The target is a DUF4177 domain-containing protein.

Target sequence: MGSWKDYYQPQLKKIVYAINRPNLIKLIEDHEKRGWEQASEIKEYGYGLGILMIFEKGEKKHASNS

Starting antibody Fv (each chain numbered sequentially, with H: for heavy, L: for light and no prefix for the target): VH: EVQLQQSGTVLARPGASVKMSCEASGYTFTEHMIHWLKKRPGQGLEWIGTIDPKFGDTSYNQRFKGKAKLTAVTSTSTAYMELSSLTNEDSAVYYCTRDIFDEELAAALAYWGQGTTLTVSS VL: DIQMTQTTSSLSASLGDRVTISCRASQDISNELTWYQQKPDGTVKLLIYYASRLYSGVPSRFSGSGSGTDYSLTISNLEQEDVANYFCQQEKSSPVTFGGGTKLEIK

The predicted pose of the binder on its target:
């Protein structure tokens, strides 16, 4: 079984937030269309709701036996 | 640089309504929420409510529902707060503020307007 | 609602002193605690967020500590420009609430 060493895997992180859940879900979906992925549970704050999202630039790395 | 410029001092009589403004500059207005706070002498600040200019949605402290109405006009990058049925308990300094976001979910308020003083007297 | 209490309303200290300002929450706020400085001219600055994280541009003589319900702001080596009102805020739950403030004067 061969392995790949990823030659590029920088990761961007951002917080996506909204006042209410329907608006947060819309923002999450818009980000997912652009390649972002959900990286936390939705957290409620005193001002609204937020979630951590991540984006991997470039080609996906393939893990080897490491 | 981020700036929040608030409208000037207001003198009003009991029972009236007032509308005050918060003009934002130095950032994309629809990308950040605006929070409104009340400060009376000898008391801590109170959160009145929050508006998301992108959607026009609002969230209010229950204590201010029916008292405060928040709106925003994206074409002028201006948030507004209307206070109705004024009493002397509404005499205060009112602030508009903008949060920060970073990778760690910080809802702290880094940008503040200079405050609008409202005096309600008969 | 979570109540925030700053029992000391005013404080006098000398230049170069180290002072500690306390803030207590009525229930656990899991370090979701922010400190602000309001100068005499009315301007407000963010100092510390998440209980202990120093906001960009804030002098390192300011520090925050605590957990659970008990939090503190420490100012080391007091300078004249530190004359201000200091207040805390919880952001754990709605409605967001603030402490009553501690006014710092320098003798």
């Amino acid at each position: 079984m061969g392995s790949w060493k990823d030659y590029y895997q920088p990761q961007l992180k951002k917080i996506v937030y909204a006042i209410n859940r329907p608006n947060l879900i819309k923002l999450i979906e818009d980000h997912e269309k652009r390649g972002w992925e959900q990286a936390s549970e939705i957290k409620e704050y005193g001002y609204g709701l937020g979630i951590l999202m991540i984006f991997e630039k470039g080609e996906k790395k393939h893990a080897s036996n490491s | 640089e981020v700036q929040l410029q608030q409208s000037g001092t207001v003198l009003a009589r009991p029972g009236a309504s007032v509308k005050m403004s918060c003009e934002a500059s130095g950032y994309t207005f629809t990308e950040h929420m605006i929070h409104w706070l009340k400060k009376r002498p000898g008391q801590g600040l109170e959160w009145i409510g929050t508006i998301d200019p992108k959607f026009g949605d609002t969230s209010y402290n229950q204590r201010f529902k029916g008292k405060a109405k928040l709106t925003a006009v994206t074409s002028t990058s201006t948030a507004y707060m209307e206070l109705s049925s004024l009493t002397n308990e509404d005499s205060a300094v009112y602030y508009c503020t903008r949060d920060i976001f970073d990778e760690e979910l910080a809802a702290a308020l880094a940008y503040w307007g200079q405050g609008t003083t409202l005096t309600v007297s008969s | 609602d979570i109540q925030m209490t700053q029992t000391t309303s005013s404080l006098s200290a000398s230049l170069g002193d180290r002072v500690t300002i306390s803030c207590r929450a009525s229930q656990d706020i899991s370090n979701e605690l922010t400190w602000y400085q309001q100068k005499p001219d009315g301007t407000v600055k963010l100092l510390i967020y998440y209980a202990s994280r120093l906001y960009s541009g804030v002098p390192s003589r300011f520090s925050g500590s605590g957990s659970g319900t008990d939090y503190s702001l420490t100012i080391s080596n007091l300078e004249q420009e530190d004359v201000a009102n200091y207040f805390c805020q919880q952001e754990k739950s709605s409605p967001v609430t603030f402490g009553g403030g501690t006014k710092l004067e320098i003798k």

All structures and changes in binding described here are predictions, not measurements.

Q: What do H:E31D, H:T58I and H:F101L do to the starting design?

A: They give a predicted gain, and this design becomes the current lead. H:F101 rests against Y17 alone, whereas leucine also reaches I15 and Y45, suggesting that a flexible aliphatic side chain fits well among them. A salt bridge also appears between H:E103 and K13. Positions H:31 and H:58 only graze the target before and after, though no mutation is tested alone.

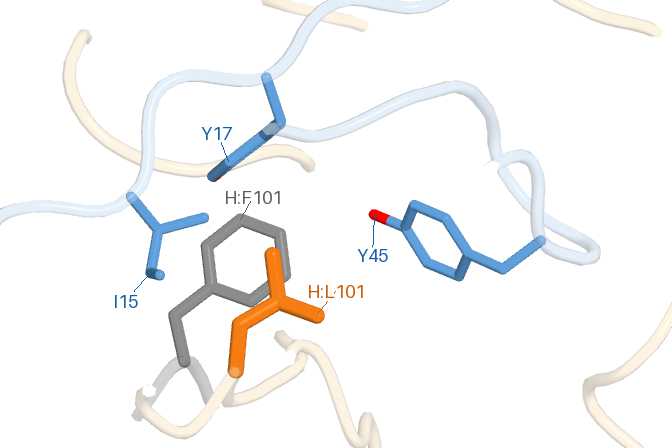
H:F101L is shown beside I15, Y17 and Y45, with the old side chain gray, the new one orange and target residues blue. Throughout, dashed lines are the polar contacts of just the one model drawn; some don't hold up in repeat predictions, and the text doesn't count them.

Q: How does the current lead fare with H:F55V, H:L101K and H:L105N?

A: The predicted loss is large, so the lead stays. In the lead, H:F55 lies against helix residues N23 and L27, while H:L105 contacts I15, K43, G50 and I51 and makes a backbone hydrogen bond to K43. The variant cannot be placed reliably on the target. Shrinking one hydrophobic side chain and making the others polar or charged plausibly undermines their packing.

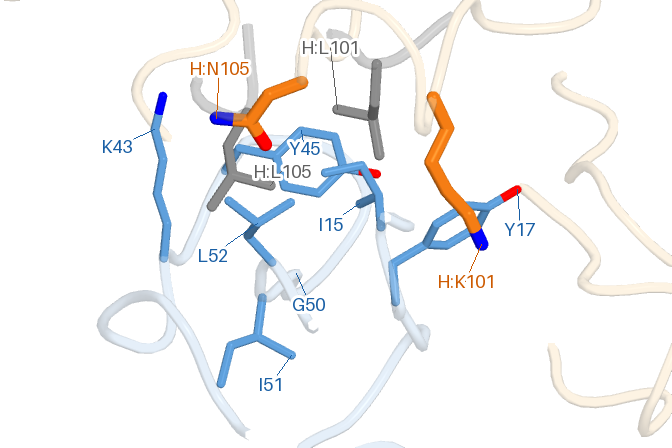
H:L105N and H:L101K are overlaid on the earlier pose near I15, Y17, K43 and Y45.

Q: What follows from H:M33L, H:D52N and H:L101P?

A: This combination is expected to reduce affinity and is dropped. H:L33 loses methionine's contact with A18 and its backbone hydrogen bond to Y17, H:N52 only brushes I19, and proline gives up the I15, Y17 and Y45 cluster. The salt bridge to K13 also disappears. New contacts with Y17 from H:D99 and H:A106 apparently do not compensate.

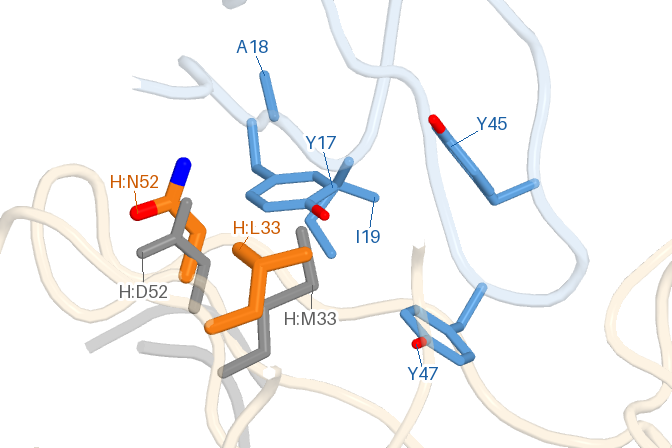
H:M33L and H:D52N appear with Y17, A18, I19, Y45 and Y47.

Q: What happens when H:T50Q is paired with H:F55L?

A: A large loss is predicted, and neither is kept. H:T50 sits at the edge of I19 and Y47, where a longer glutamine might crowd the interface. Leucine at H:55 remains hydrophobic but lacks the flat ring that covers N23 and L27. Without a dependable model of this complex, both explanations are tentative.

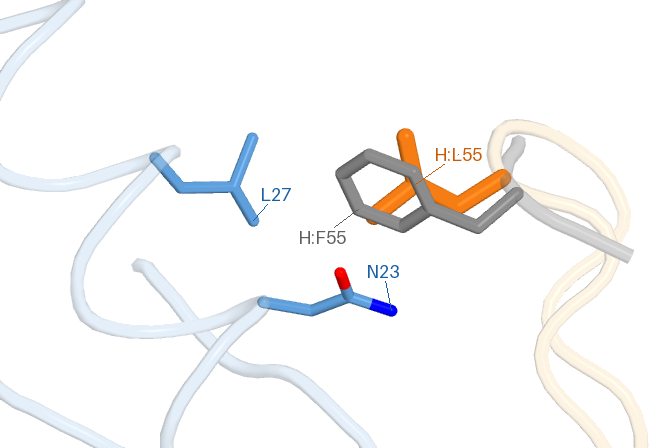
H:F55L is overlaid on the earlier pose beside N23 and L27.

Q: How does H:F55L fare alongside H:L105P and L:S93N?

A: Predicted affinity falls sharply, leaving the lead unchanged. No reliable binding arrangement emerges. Besides the missing ring at H:55, proline removes leucine's reach at H:105 and restricts the backbone, which could disturb the hydrogen bond to K43. L:S93 only skims G46 in the lead, so its contacts offer little explanation.

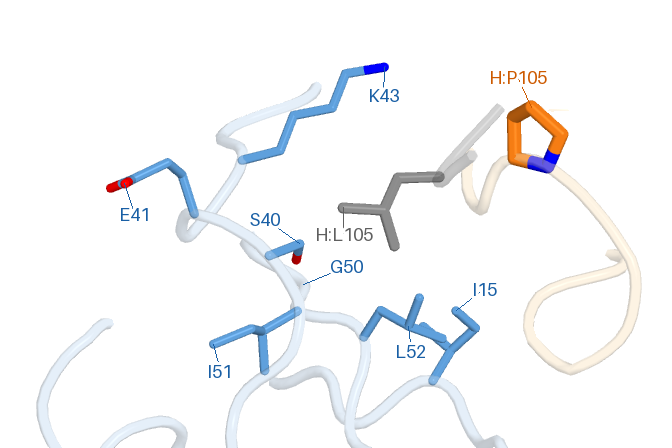
H:L105P is overlaid on the earlier pose near I15, K43, G50 and I51.

Q: What is the effect of H:D52M with H:L101I?

A: The pair is expected to enhance affinity and is carried forward. H:52 still lies against I19, and H:101 still meets I15, Y17 and Y45, while H:S59 eases away from I19. Methionine is plausibly a better neighbor for the nonpolar I19 than a charged aspartate, but its effect cannot be separated from that of isoleucine.

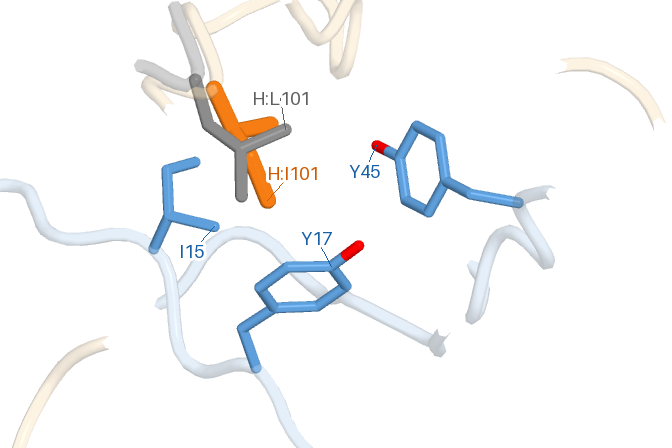
H:L101I is shown among I15, Y17 and Y45.

Q: How does the current lead respond to H:D57H and H:L105V?

A: It suffers a large predicted loss, and both are discarded. In the lead, H:D57 touches I19 and hydrogen bonds to N20 and N23, whose amides suit a small carboxylate. Histidine may not reproduce that geometry, and the shorter valine may not fill leucine's space near I15 and I51. These are inferences, since the variant's placement is uncertain.

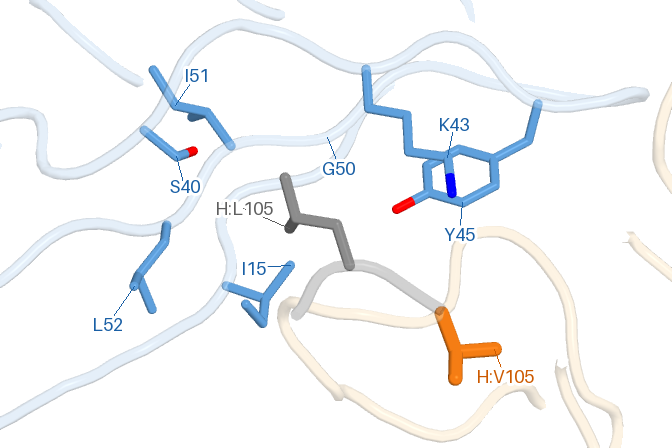
H:L105V is overlaid on the earlier pose near I15, K43, G50 and I51.

Q: What comes of H:I51V together with H:I58T?

A: The result is a predicted gain and a new lead. Both positions have only glancing contact with I19 before and after, so the contacts do not explain it. H:58 is back to its starting threonine, and because changes in both directions accompany gains, no preference there is established.

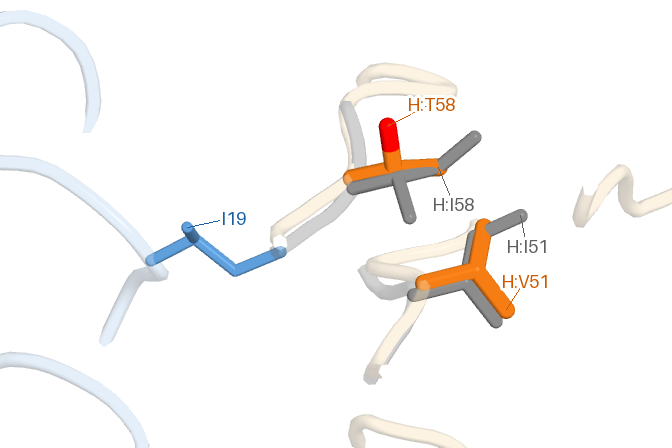
H:I51V and H:I58T are shown near I19.

Q: What do H:H32Y, H:D99I and H:L105E do together?

A: They are expected to reduce affinity greatly and are not retained. H:H32 and H:D99 both hydrogen bond to Y17, and neither replacement does, although isoleucine leans on Y17 and Y47. H:E105 hydrogen bonds to S40, K43 and Y45 but gives up leucine's packing. The salt bridges to K13 and K43 vanish, as does the bond from H:D57 to N20. The new polar contacts seem a poor exchange.

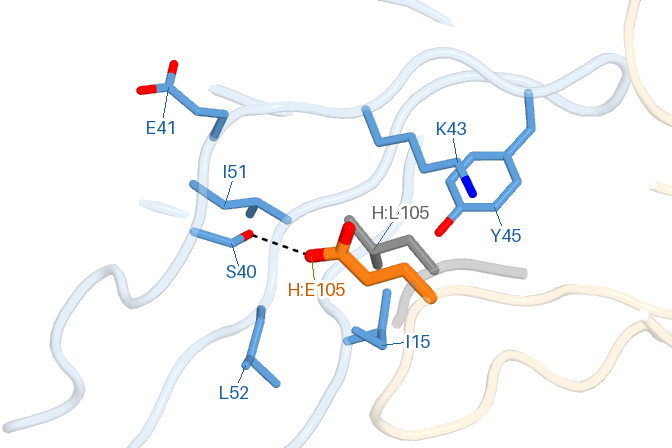
H:L105E appears with I15, S40, K43, Y45 and I51.

Q: What is the outcome of H:D31E, H:H35F and H:F55L?

A: The design shows a large predicted loss, so the lead stands. H:E31 gains a salt bridge to K14, and H:F35 keeps contact with Y47. However, H:L55 no longer reaches K26, which the lead's phenylalanine does, and H:D57 loses N20. Y47 also loses its contact with H:L109 and its hydrogen bond with L:Q89. Disruption at the helix, around Y47 or both may outweigh the added contacts.

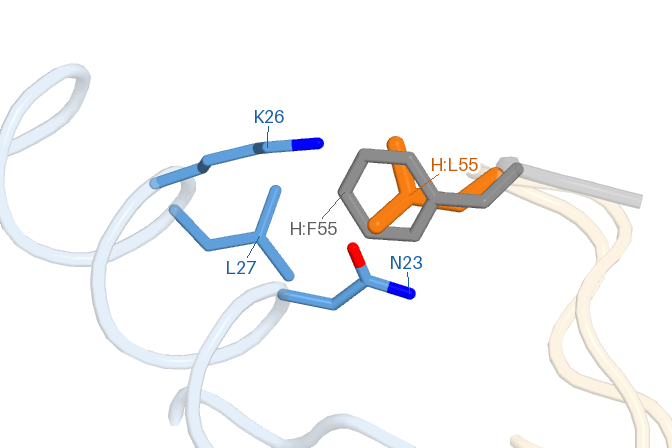
H:F55L is shown against N23, K26 and L27.

Q: How do H:L105G and L:V96L affect the current lead?

A: Modelled affinity drops steeply, and the pair is set aside. Glycine makes a backbone hydrogen bond to Y45 but has no side chain to replace leucine against I15, K43, G50 and I51. L:L96 still touches G46 and Y47, yet H:L109 and L:Q89 lose their hold on Y47. A gap at H:105 and crowding near Y47 are both possible causes.

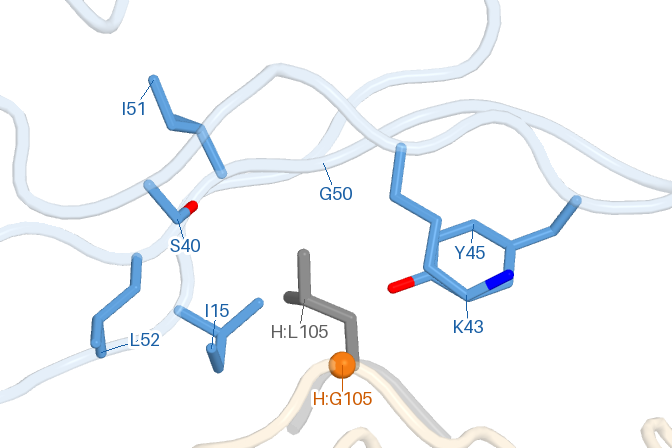
H:L105G appears with I15, K43, Y45, G50 and I51.

Q: What results from H:S59T plus L:S94D?

A: A large predicted loss rules out this design. Threonine makes closer contact with I19 than serine does, and L:94 remains at the fringe of G46. The salt bridge from L:E32 to K43 is lost, perhaps because the added negative charge alters the local electrostatics. The contacts only partly account for so large an effect.

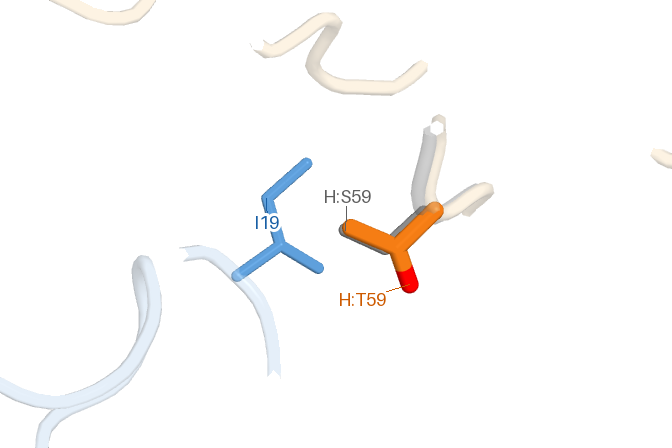
H:S59T is shown next to I19.

Q: What happens with H:F55A, L:K92N and L:S93H?

A: Affinity is expected to fall substantially, so the lead is retained. Alanine loses the ring's contacts with N23, K26 and L27. Nearby, H:K54 leaves L27 and H:D57 loses its bond to N20, suggesting that phenylalanine helps seat the whole loop. The light-chain mutations affect only marginal contacts around Y45 and G46, though they may contribute.

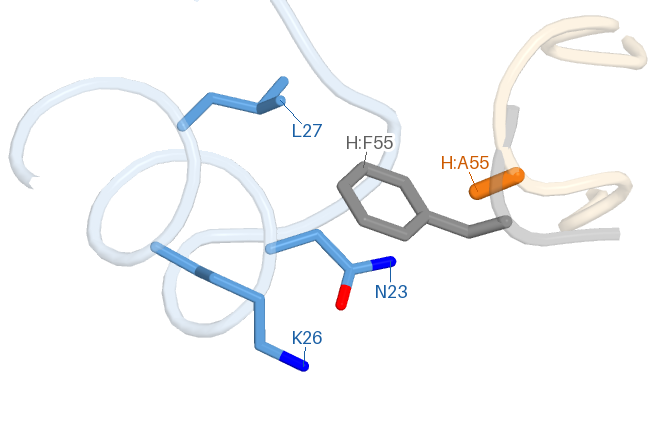
H:F55A appears with N23, K26 and L27.

Q: How does a design carrying H:K54L and H:I101V compare?

A: It brings a predicted loss and is not adopted. Leucine at H:54 preserves the contact with L27. Valine at H:101 keeps I15 and Y17 but, one carbon smaller, seems too short to reach Y45. The salt bridge between L:E32 and K43 is also lost.

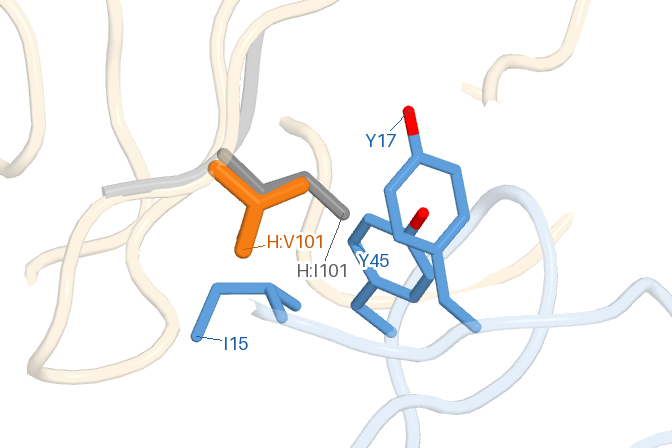
H:I101V is shown among I15, Y17 and Y45.

Q: What do H:I101L and L:E91V do to the current lead?

A: They yield a predicted gain, and both are kept. Leucine retains I15, Y17 and Y45 while adding contact with G50 and a backbone hydrogen bond to Y17. L:91 keeps its bond to G46, which runs between backbones and so needs no glutamate, and L:K92 forms a similar one. Swaps between leucine and isoleucine at H:101 accompany gains in both directions, each with another mutation, so neither residue is shown to be superior.

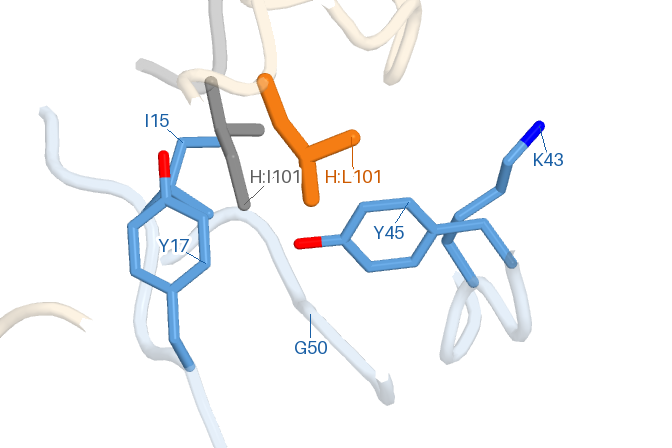
H:I101L appears with I15, Y17, K43, Y45 and G50.

This last design is the best overall, with a large predicted gain over the start and a confidently modelled interface. It carries H:E31D, H:I51V, H:D52M, H:F101L and L:E91V.

Final sequence: VH: EVQLQQSGTVLARPGASVKMSCEASGYTFTDHMIHWLKKRPGQGLEWIGTVMPKFGDTSYNQRFKGKAKLTAVTSTSTAYMELSSLTNEDSAVYYCTRDILDEELAAALAYWGQGTTLTVSS VL: DIQMTQTTSSLSASLGDRVTISCRASQDISNELTWYQQKPDGTVKLLIYYASRLYSGVPSRFSGSGSGTDYSLTISNLEQEDVANYFCQQVKSSPVTFGGGTKLEIK

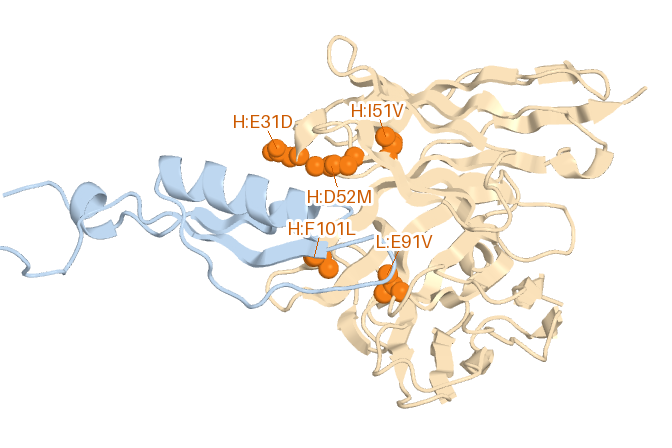
The whole final complex shows the target in pale blue and the binder in pale orange, with side chains that differ from the start as orange spheres.

The predictions favor hydrophobic packing on the target's strands and helix, bordered by well-placed polar contacts, although every preference is inferred from grouped mutations. H:101 suits leucine or isoleucine, long enough to span I15, Y17 and Y45. Methionines at H:33 and H:52 cover I19. H:55 favors phenylalanine against N23, K26 and L27, and H:105 favors leucine, which in the final model rests against K43 and makes a backbone hydrogen bond to it. Every design replacing H:F55 or H:L105 shows a large predicted loss.

Around this core, the models favor aspartate at H:57 for N20 and N23, and acidic residues at H:31, H:103 and L:32 facing K14, K13 and K43, respectively. The Y45 to Y47 loop is held by hydrogen bonds from H:D99, L:Q89 and the backbone of L:91 and L:92, with H:H35, H:L109 and L:V96 surrounding Y47. The predictions argue against shortening the side chains at H:55, H:101 and H:105, putting charge or proline at the latter two, and adding bulk around Y47. A new contact offers little when established ones are lost along with it.